# Designing a minibinder against trafficking protein particle complex subunit 2-like

The starting design is a 74-residue minibinder with an N-terminal loop and two helices. It lies against a largely helical face of its target, trafficking protein particle complex subunit 2-like from Sternorrhyncha. All structures and binding effects described here are computed, not measured.

Target sequence: MANRYYFVMVGREDNPLYQRGFSCKEANDNENKYYYEFIAHASLDLLDEQVWQTDHMYLKTIDKFNDMMVSAFVTPTGVKFLMVHDSKNEEGIKKFFTSVYELFIKYSLNPFYKINTPINSTYFDSKVNFLGRKFLTGN

Starting design: QSFPSFDSMTAEEFREFLEQYAEERVREMREKRAGRLSEEELRELRRELNERYMRLIEYVIKQYEEYKEEQEEQ

Structure prediction before any mutation:
């Protein structure tokens, strides 16, 4: 059974930095991404409330809408990772977030990357895709 | 039908769907805080949430409209 995953990275001012779907090869997935994008960004009103209640970066599920859940991970610099999904795979999502965080740290050390701006790197995208196959879809 | 199908929706229909979602969400967030915030703070929260959702809906709808136009051109 293929679950749906939509990953979003959001900057410190709730600005979009990166987005990528996994299992978006199903019919109608291109039109559904706008719905997932809305859900992800809408969850920020709940994330803001929860982030200062804990020291943990991984916040688990912070929001639900219909059959979709939002899992969250907030970095110390205030970059937010969100996963819109219909899975029960919180452990895989946590591993995915942790691995993407490590990748993001390495990417952010690049002096040509302007902090808090969109990530336009095919290398970064390729690595995120590999991590999604490894921890989320198993392909 | 726990997941809506958007493939036949117009941008106007999708906007109405998102606006209804936002209205319910704002109501829920205000109700959750009703025992902790003053009336003035609750009015400010409603205004801030409505503005946030308005900007988000405009951003999403613009992308959806561009997608639909590209599909018609191909």

The binder's loop and the start of helix 1 cover target Y35, both helices meet target F38, and the later turns of helix 2 rest on target Y34. Basic side chains pair with target E31, D48, E49 and D63. Each design below is compared with the parent sequence, the best one so far. Residues belong to the binder unless marked as the target's.

## 1. Y59->W

Y59, in helix 2, only grazes target P16 and E37. With tryptophan here, predicted binding is improved.

W59 packs against target E37 and H41, although R52 loses its contacts with target D45 and D48. The larger indole ring probably covers surface that tyrosine could hardly reach. The substitution is kept.

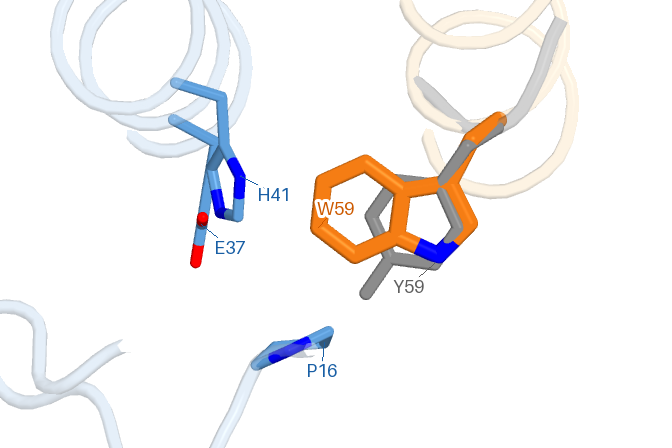
Y59->W beside target P16, E37 and H41, with the old side chain gray, the new one orange and target residues blue. The close-ups each come from a single predicted structure, whose polar contacts are dashed; only those that persist from model to model count as bonds in the text.

## 2. L18->I, Y21->R, R33->E and L56->V

L18, Y21 and L56 all touch target F38. Y21 also meets target F65, L56 meets target H41 and A42, and R33 forms a salt bridge with target E49. Together, the substitutions are expected to reduce affinity sharply.

No reliable binding pose emerges. Disturbed packing around target F38 and an acid facing target E49 are both plausible causes, but cannot be separated. The parent sequence stays.

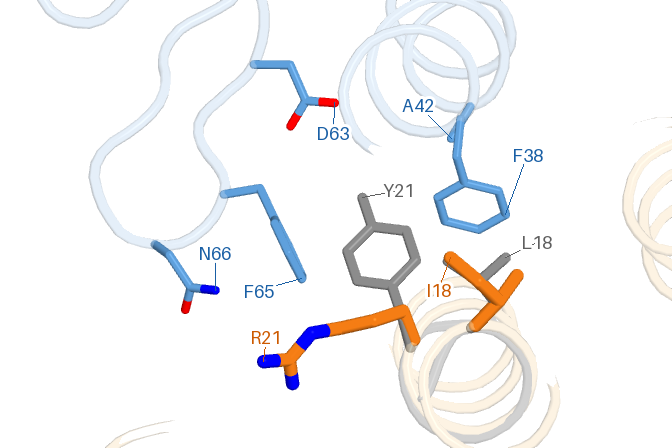
Y21->R and L18->I, laid onto the parent's pose near target F38, D63 and F65.

## 3. Y21->M and M29->R

In helix 1, Y21 rests on target F38 and F65, and M29 on target D45 and L46. The modelled interaction gets stronger with this pair.

M21 packs against target Y35 and F65. R29 keeps the contact with target L46 and adds salt bridges to target D45 and D63, while L49 and R52 gain packing on target D45. Arginine seems suited to an acidic patch beside a leucine, since it offers both a charge and an aliphatic stem. Neither substitution is tested alone, and both are carried forward.

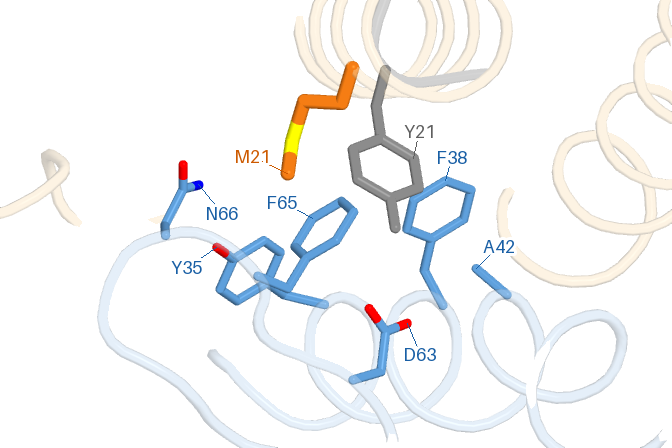
Y21->M among target Y35, F38 and F65.

## 4. Y53->L

Y53, in helix 2, lies against target A42. Replacing it with leucine is expected to hurt.

L53 touches target F38 as well as A42, but F14, R25 and R52 lose packing on target Y35, F65 and D45, respectively. The smaller side chain may let the helices settle less favorably. Tyrosine is retained.

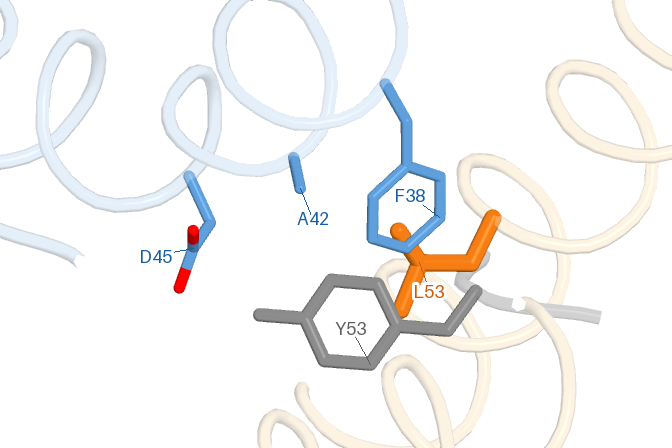
Y53->L near target F38, A42 and D45.

## 5. R33->K

R33, in helix 1, forms a salt bridge with target E49. Lysine at this position is expected to enhance affinity.

K33 makes the same bridge, and the distant Y67 gains packing on target N30 and E31. The local contacts do not explain the improvement. K33 joins the parent sequence.

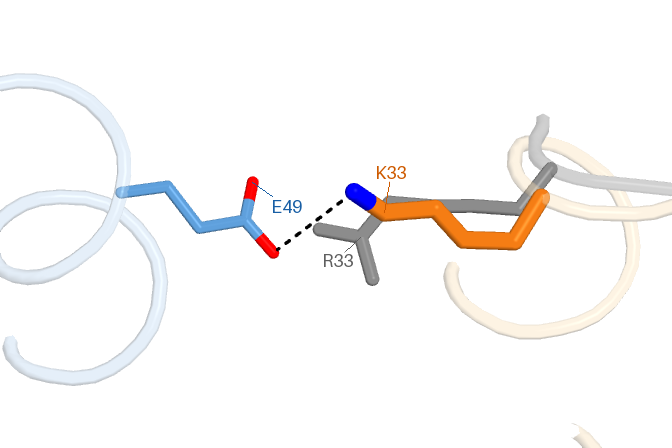
R33->K opposite target E49.

## 6. F6->Y and Y53->L

F6, in the loop, packs on target N32 and Y35. In the current parent, Y53 touches target A42 and hydrogen-bonds to target D45. Predicted binding is reduced when both are replaced.

Y6 keeps the contacts of phenylalanine. L53 again touches target F38 and A42, but has no hydroxyl to offer target D45. Given design 4, the leucine is the likelier cause. Neither substitution is kept.

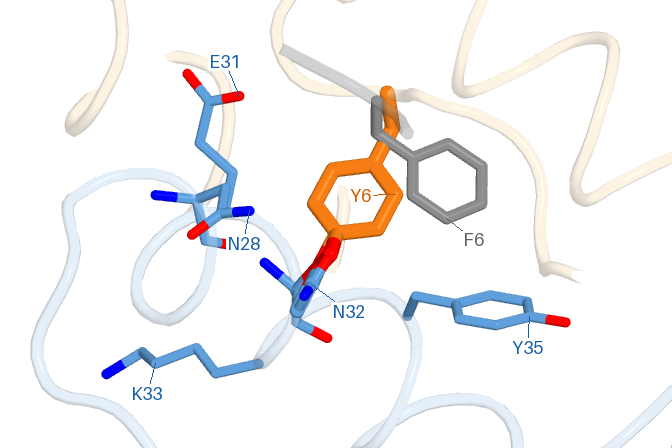
F6->Y near target E31, N32 and Y35.

## 7. D7->N

The loop residue D7 lies against target E31. With asparagine in its place, predicted binding is essentially unchanged.

N7 makes the same contact. Removing a negative charge beside a glutamate might seem useful, but solvent may already screen the repulsion. D7 remains.

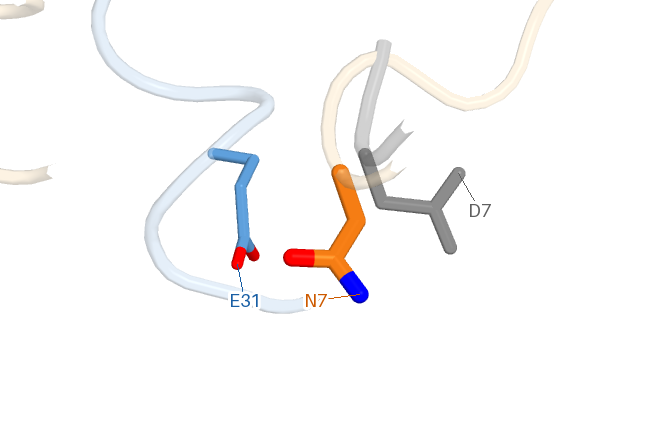
D7->N next to target E31.

## 8. P4->R, F6->Y, E31->R and Y67->F

P4 and the binder's own E31 have no lasting target contact. F6 packs on target N32 and Y35, while Y67 packs on target N30, E31 and Y34 and hydrogen-bonds to that glutamate. The modelled interaction stays about as strong.

The new arginine at position 4 sits near the like charge of target R4, and R31 finds no steady partner. Y6 preserves its contacts, whereas F67 retains only target Y34. The individual effects may be small or may cancel. The parent sequence stands.

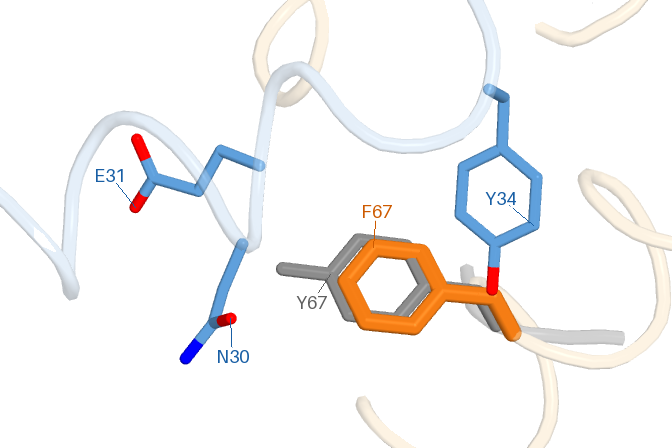
Y67->F beside target N30, E31 and Y34.

## 9. Y64->M

Y64, in helix 2, packs against target Y34. Methionine here is expected to reduce affinity.

M64 still reaches target Y34, but Y67 loses its packing on target E31 and Y34, and W59 leaves target H41. A rigid ring may support this stretch of the interface better than a flexible chain. Y64 stays.

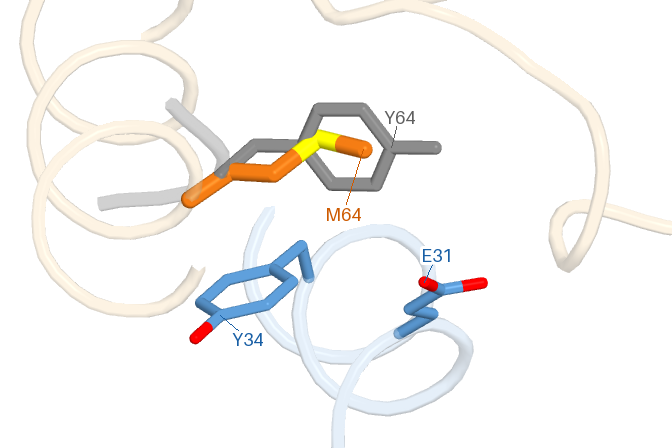
Y64->M near target E31 and Y34.

## 10. Q1->S, F3->D, S5->N and Y67->F

Q1 and S5 make no steady contact, and F3 packs on target R4 and Y35. Y67 touches target N30, E31 and Y34, with a hydrogen bond to the glutamate. This combination is expected to help.

D3 forms a salt bridge with target R4, despite lying near the acidic target D67. S1 only brushes target R4, and N5 remains free. F67 keeps the tyrosine's packing without its hydrogen bond. The new charge pair is a plausible source of the gain, though it is not isolated. All four substitutions enter the parent sequence.

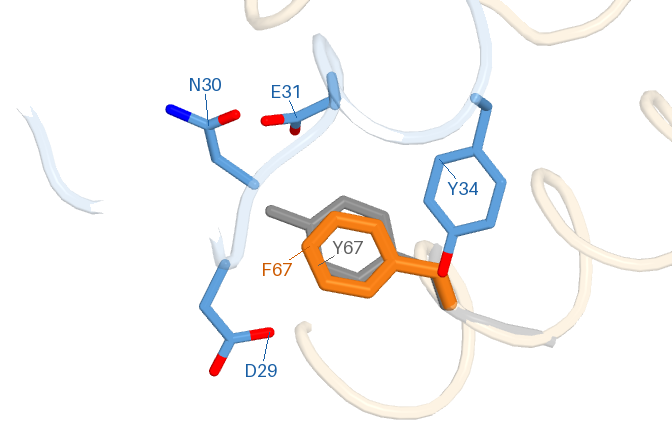
Y67->F against target N30, E31 and Y34.

## 11. L56->Y and F67->R

L56 nestles among target F38, H41 and A42, and F67 covers target N30, E31 and Y34. With these substitutions, the modelled interaction gets much weaker.

Y56 hydrogen-bonds to target E37 and packs on target E37, F38 and H41, but leaves target A42. R67 forms a salt bridge with target E31 while giving up target N30 and Y34. The added polar interactions apparently cannot repay the lost fit, though either substitution could be responsible. Both are dropped.

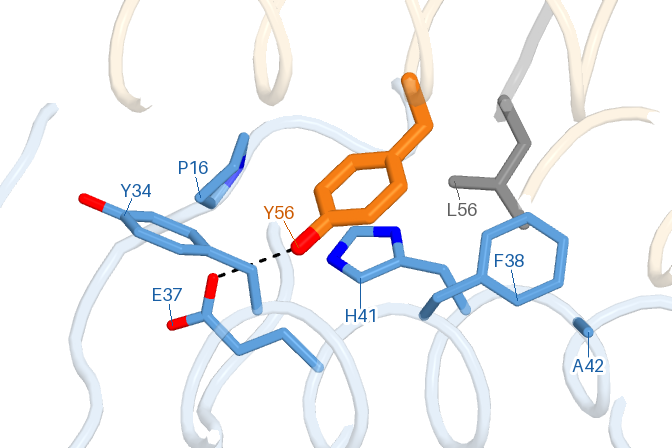
L56->Y among target E37, F38, H41 and A42.

## 12. P4->D, R29->Q, Y64->E and K68->Y

P4 has no steady partner. R29 bridges to target D45 and D63 and touches target L46, Y64 packs on target E31 and Y34, and K68 pairs with target E31. Predicted binding is greatly reduced.

The variant cannot be placed on the target with confidence. It removes positive charges that face acids and puts a glutamate near target E31, so poor charge matching is a likely contributor. The parent sequence is retained.

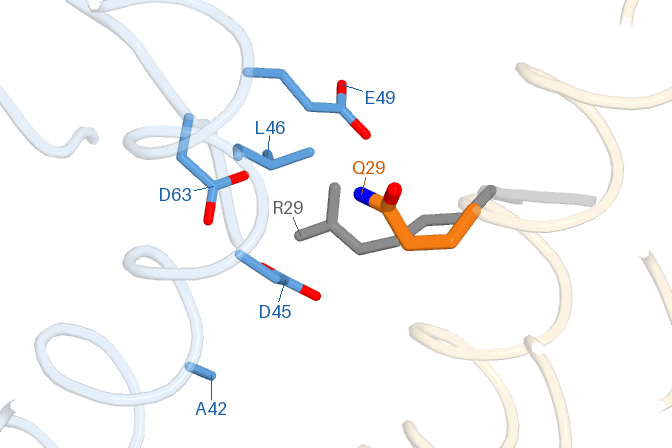
R29->Q near target D45, L46 and D63.

## 13. L18->I

L18, in helix 1, touches target F38. Its isomer isoleucine is expected to hurt binding.

I18 still meets target F38, and A22 now does too, but I57 loses that contact. F14 also leaves target Y35, and W59 leaves target H41. Branching closer to the backbone may disturb the surrounding packing, which could also have contributed in design 2. Leucine is kept.

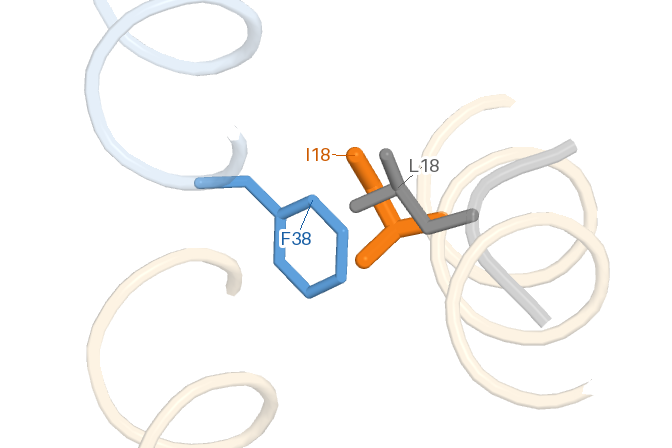
L18->I against target F38.

## 14. F6->Y and E28->A

F6 now packs on target E31, N32 and Y35, while E28 has no lasting target contact. The pair is expected to reduce affinity severely.

No dependable pose is found, and the earlier contacts do not explain why. Y6 was accommodated in design 8, so it may fit poorly only in the altered loop, or E28 may matter within the binder itself. Neither substitution is adopted.

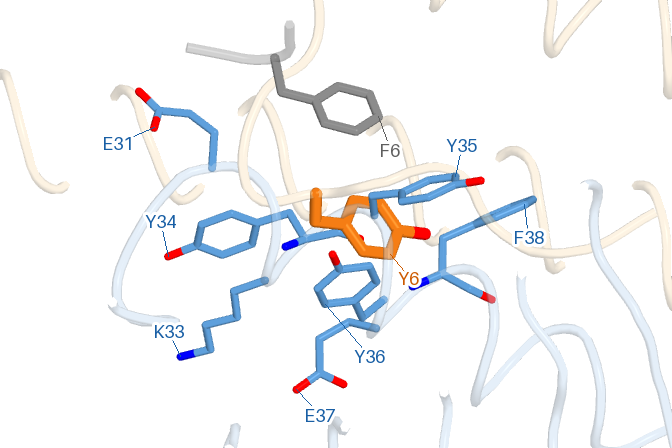
F6->Y, laid onto the parent's pose near target E31, Y34 and Y35.

## 15. D3->E and F14->E

D3 pairs with target R4 and lies near target D67. F14, in helix 1, packs against target Y34 and Y35. With glutamate at both positions, predicted binding is far weaker.

E3 keeps the salt bridge, hydrogen-bonds to target N32 and Y36, and packs on target Y35. E14, however, has no steady target contact, and W59 and V60 lose target H41 and F38, respectively. Losing the aromatic ring at position 14 is the more likely cause, although it is not tested alone. The parent sequence stays.

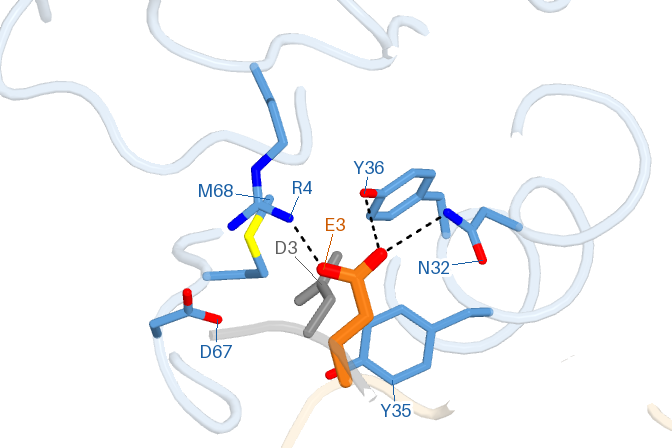
D3->E near target R4, N32, Y35 and Y36.

## 16. E69->A

E69, in helix 2, makes no steady contact with the target. Alanine leaves predicted binding about the same.

A69 is likewise out of contact, consistent with a position outside the interface. E69 is retained.

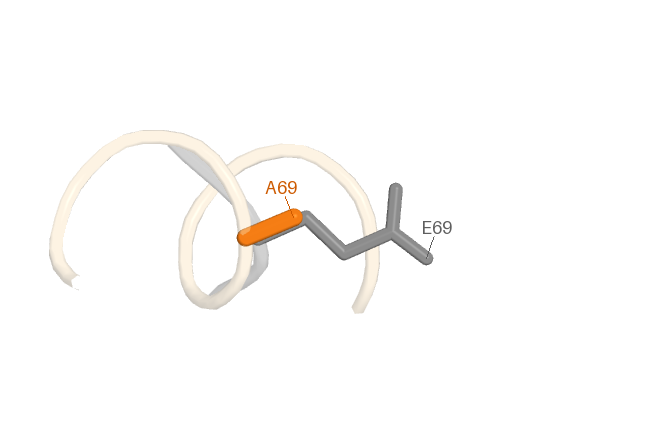
E69->A, with no target residue close enough to be drawn.

## What the target favors

The best sequence is design 10, which carries Q1->S, F3->D, S5->N, Y21->M, M29->R, R33->K, Y59->W and Y67->F. Its interface is modelled with confidence, and its predicted binding is far better than that of the starting design.

Final design: SSDPNFDSMTAEEFREFLEQMAEERVRERREKKAGRLSEEELRELRRELNERYMRLIEWVIKQYEEFKEEQEEQ

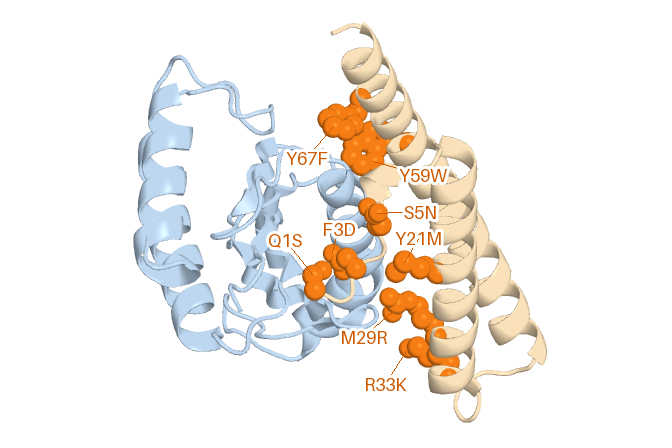
The final complex, with the target pale blue, the binder pale orange and side chains that differ from the start as orange spheres.

The predictions favor close nonpolar packing over target Y34, Y35 and F38. Aromatic rings at binder positions 6, 14, 17, 64 and 67 cover the two tyrosines, while L18, M21, L56, I57 and V60 surround target F38. Single substitutions support leucine at 18, tyrosine at 53 and 64, and tryptophan at 59, where it reaches target E37 and H41.

Around this core, the predictions favor complementary charges: R25 and R29 for target D63, R29 also for target D45, lysine at 33 for target E49, K68 for target E31, and an acid at 3 for target R4. Several of these are inferred from contacts or combined substitutions and are less certain.

The models argue against trading core packing for charged side chains, removing basic residues that face the target's acids, or assuming that a similar hydrophobic residue will fit equally well. Neutralizing D7 or trimming E69 brings no predicted benefit.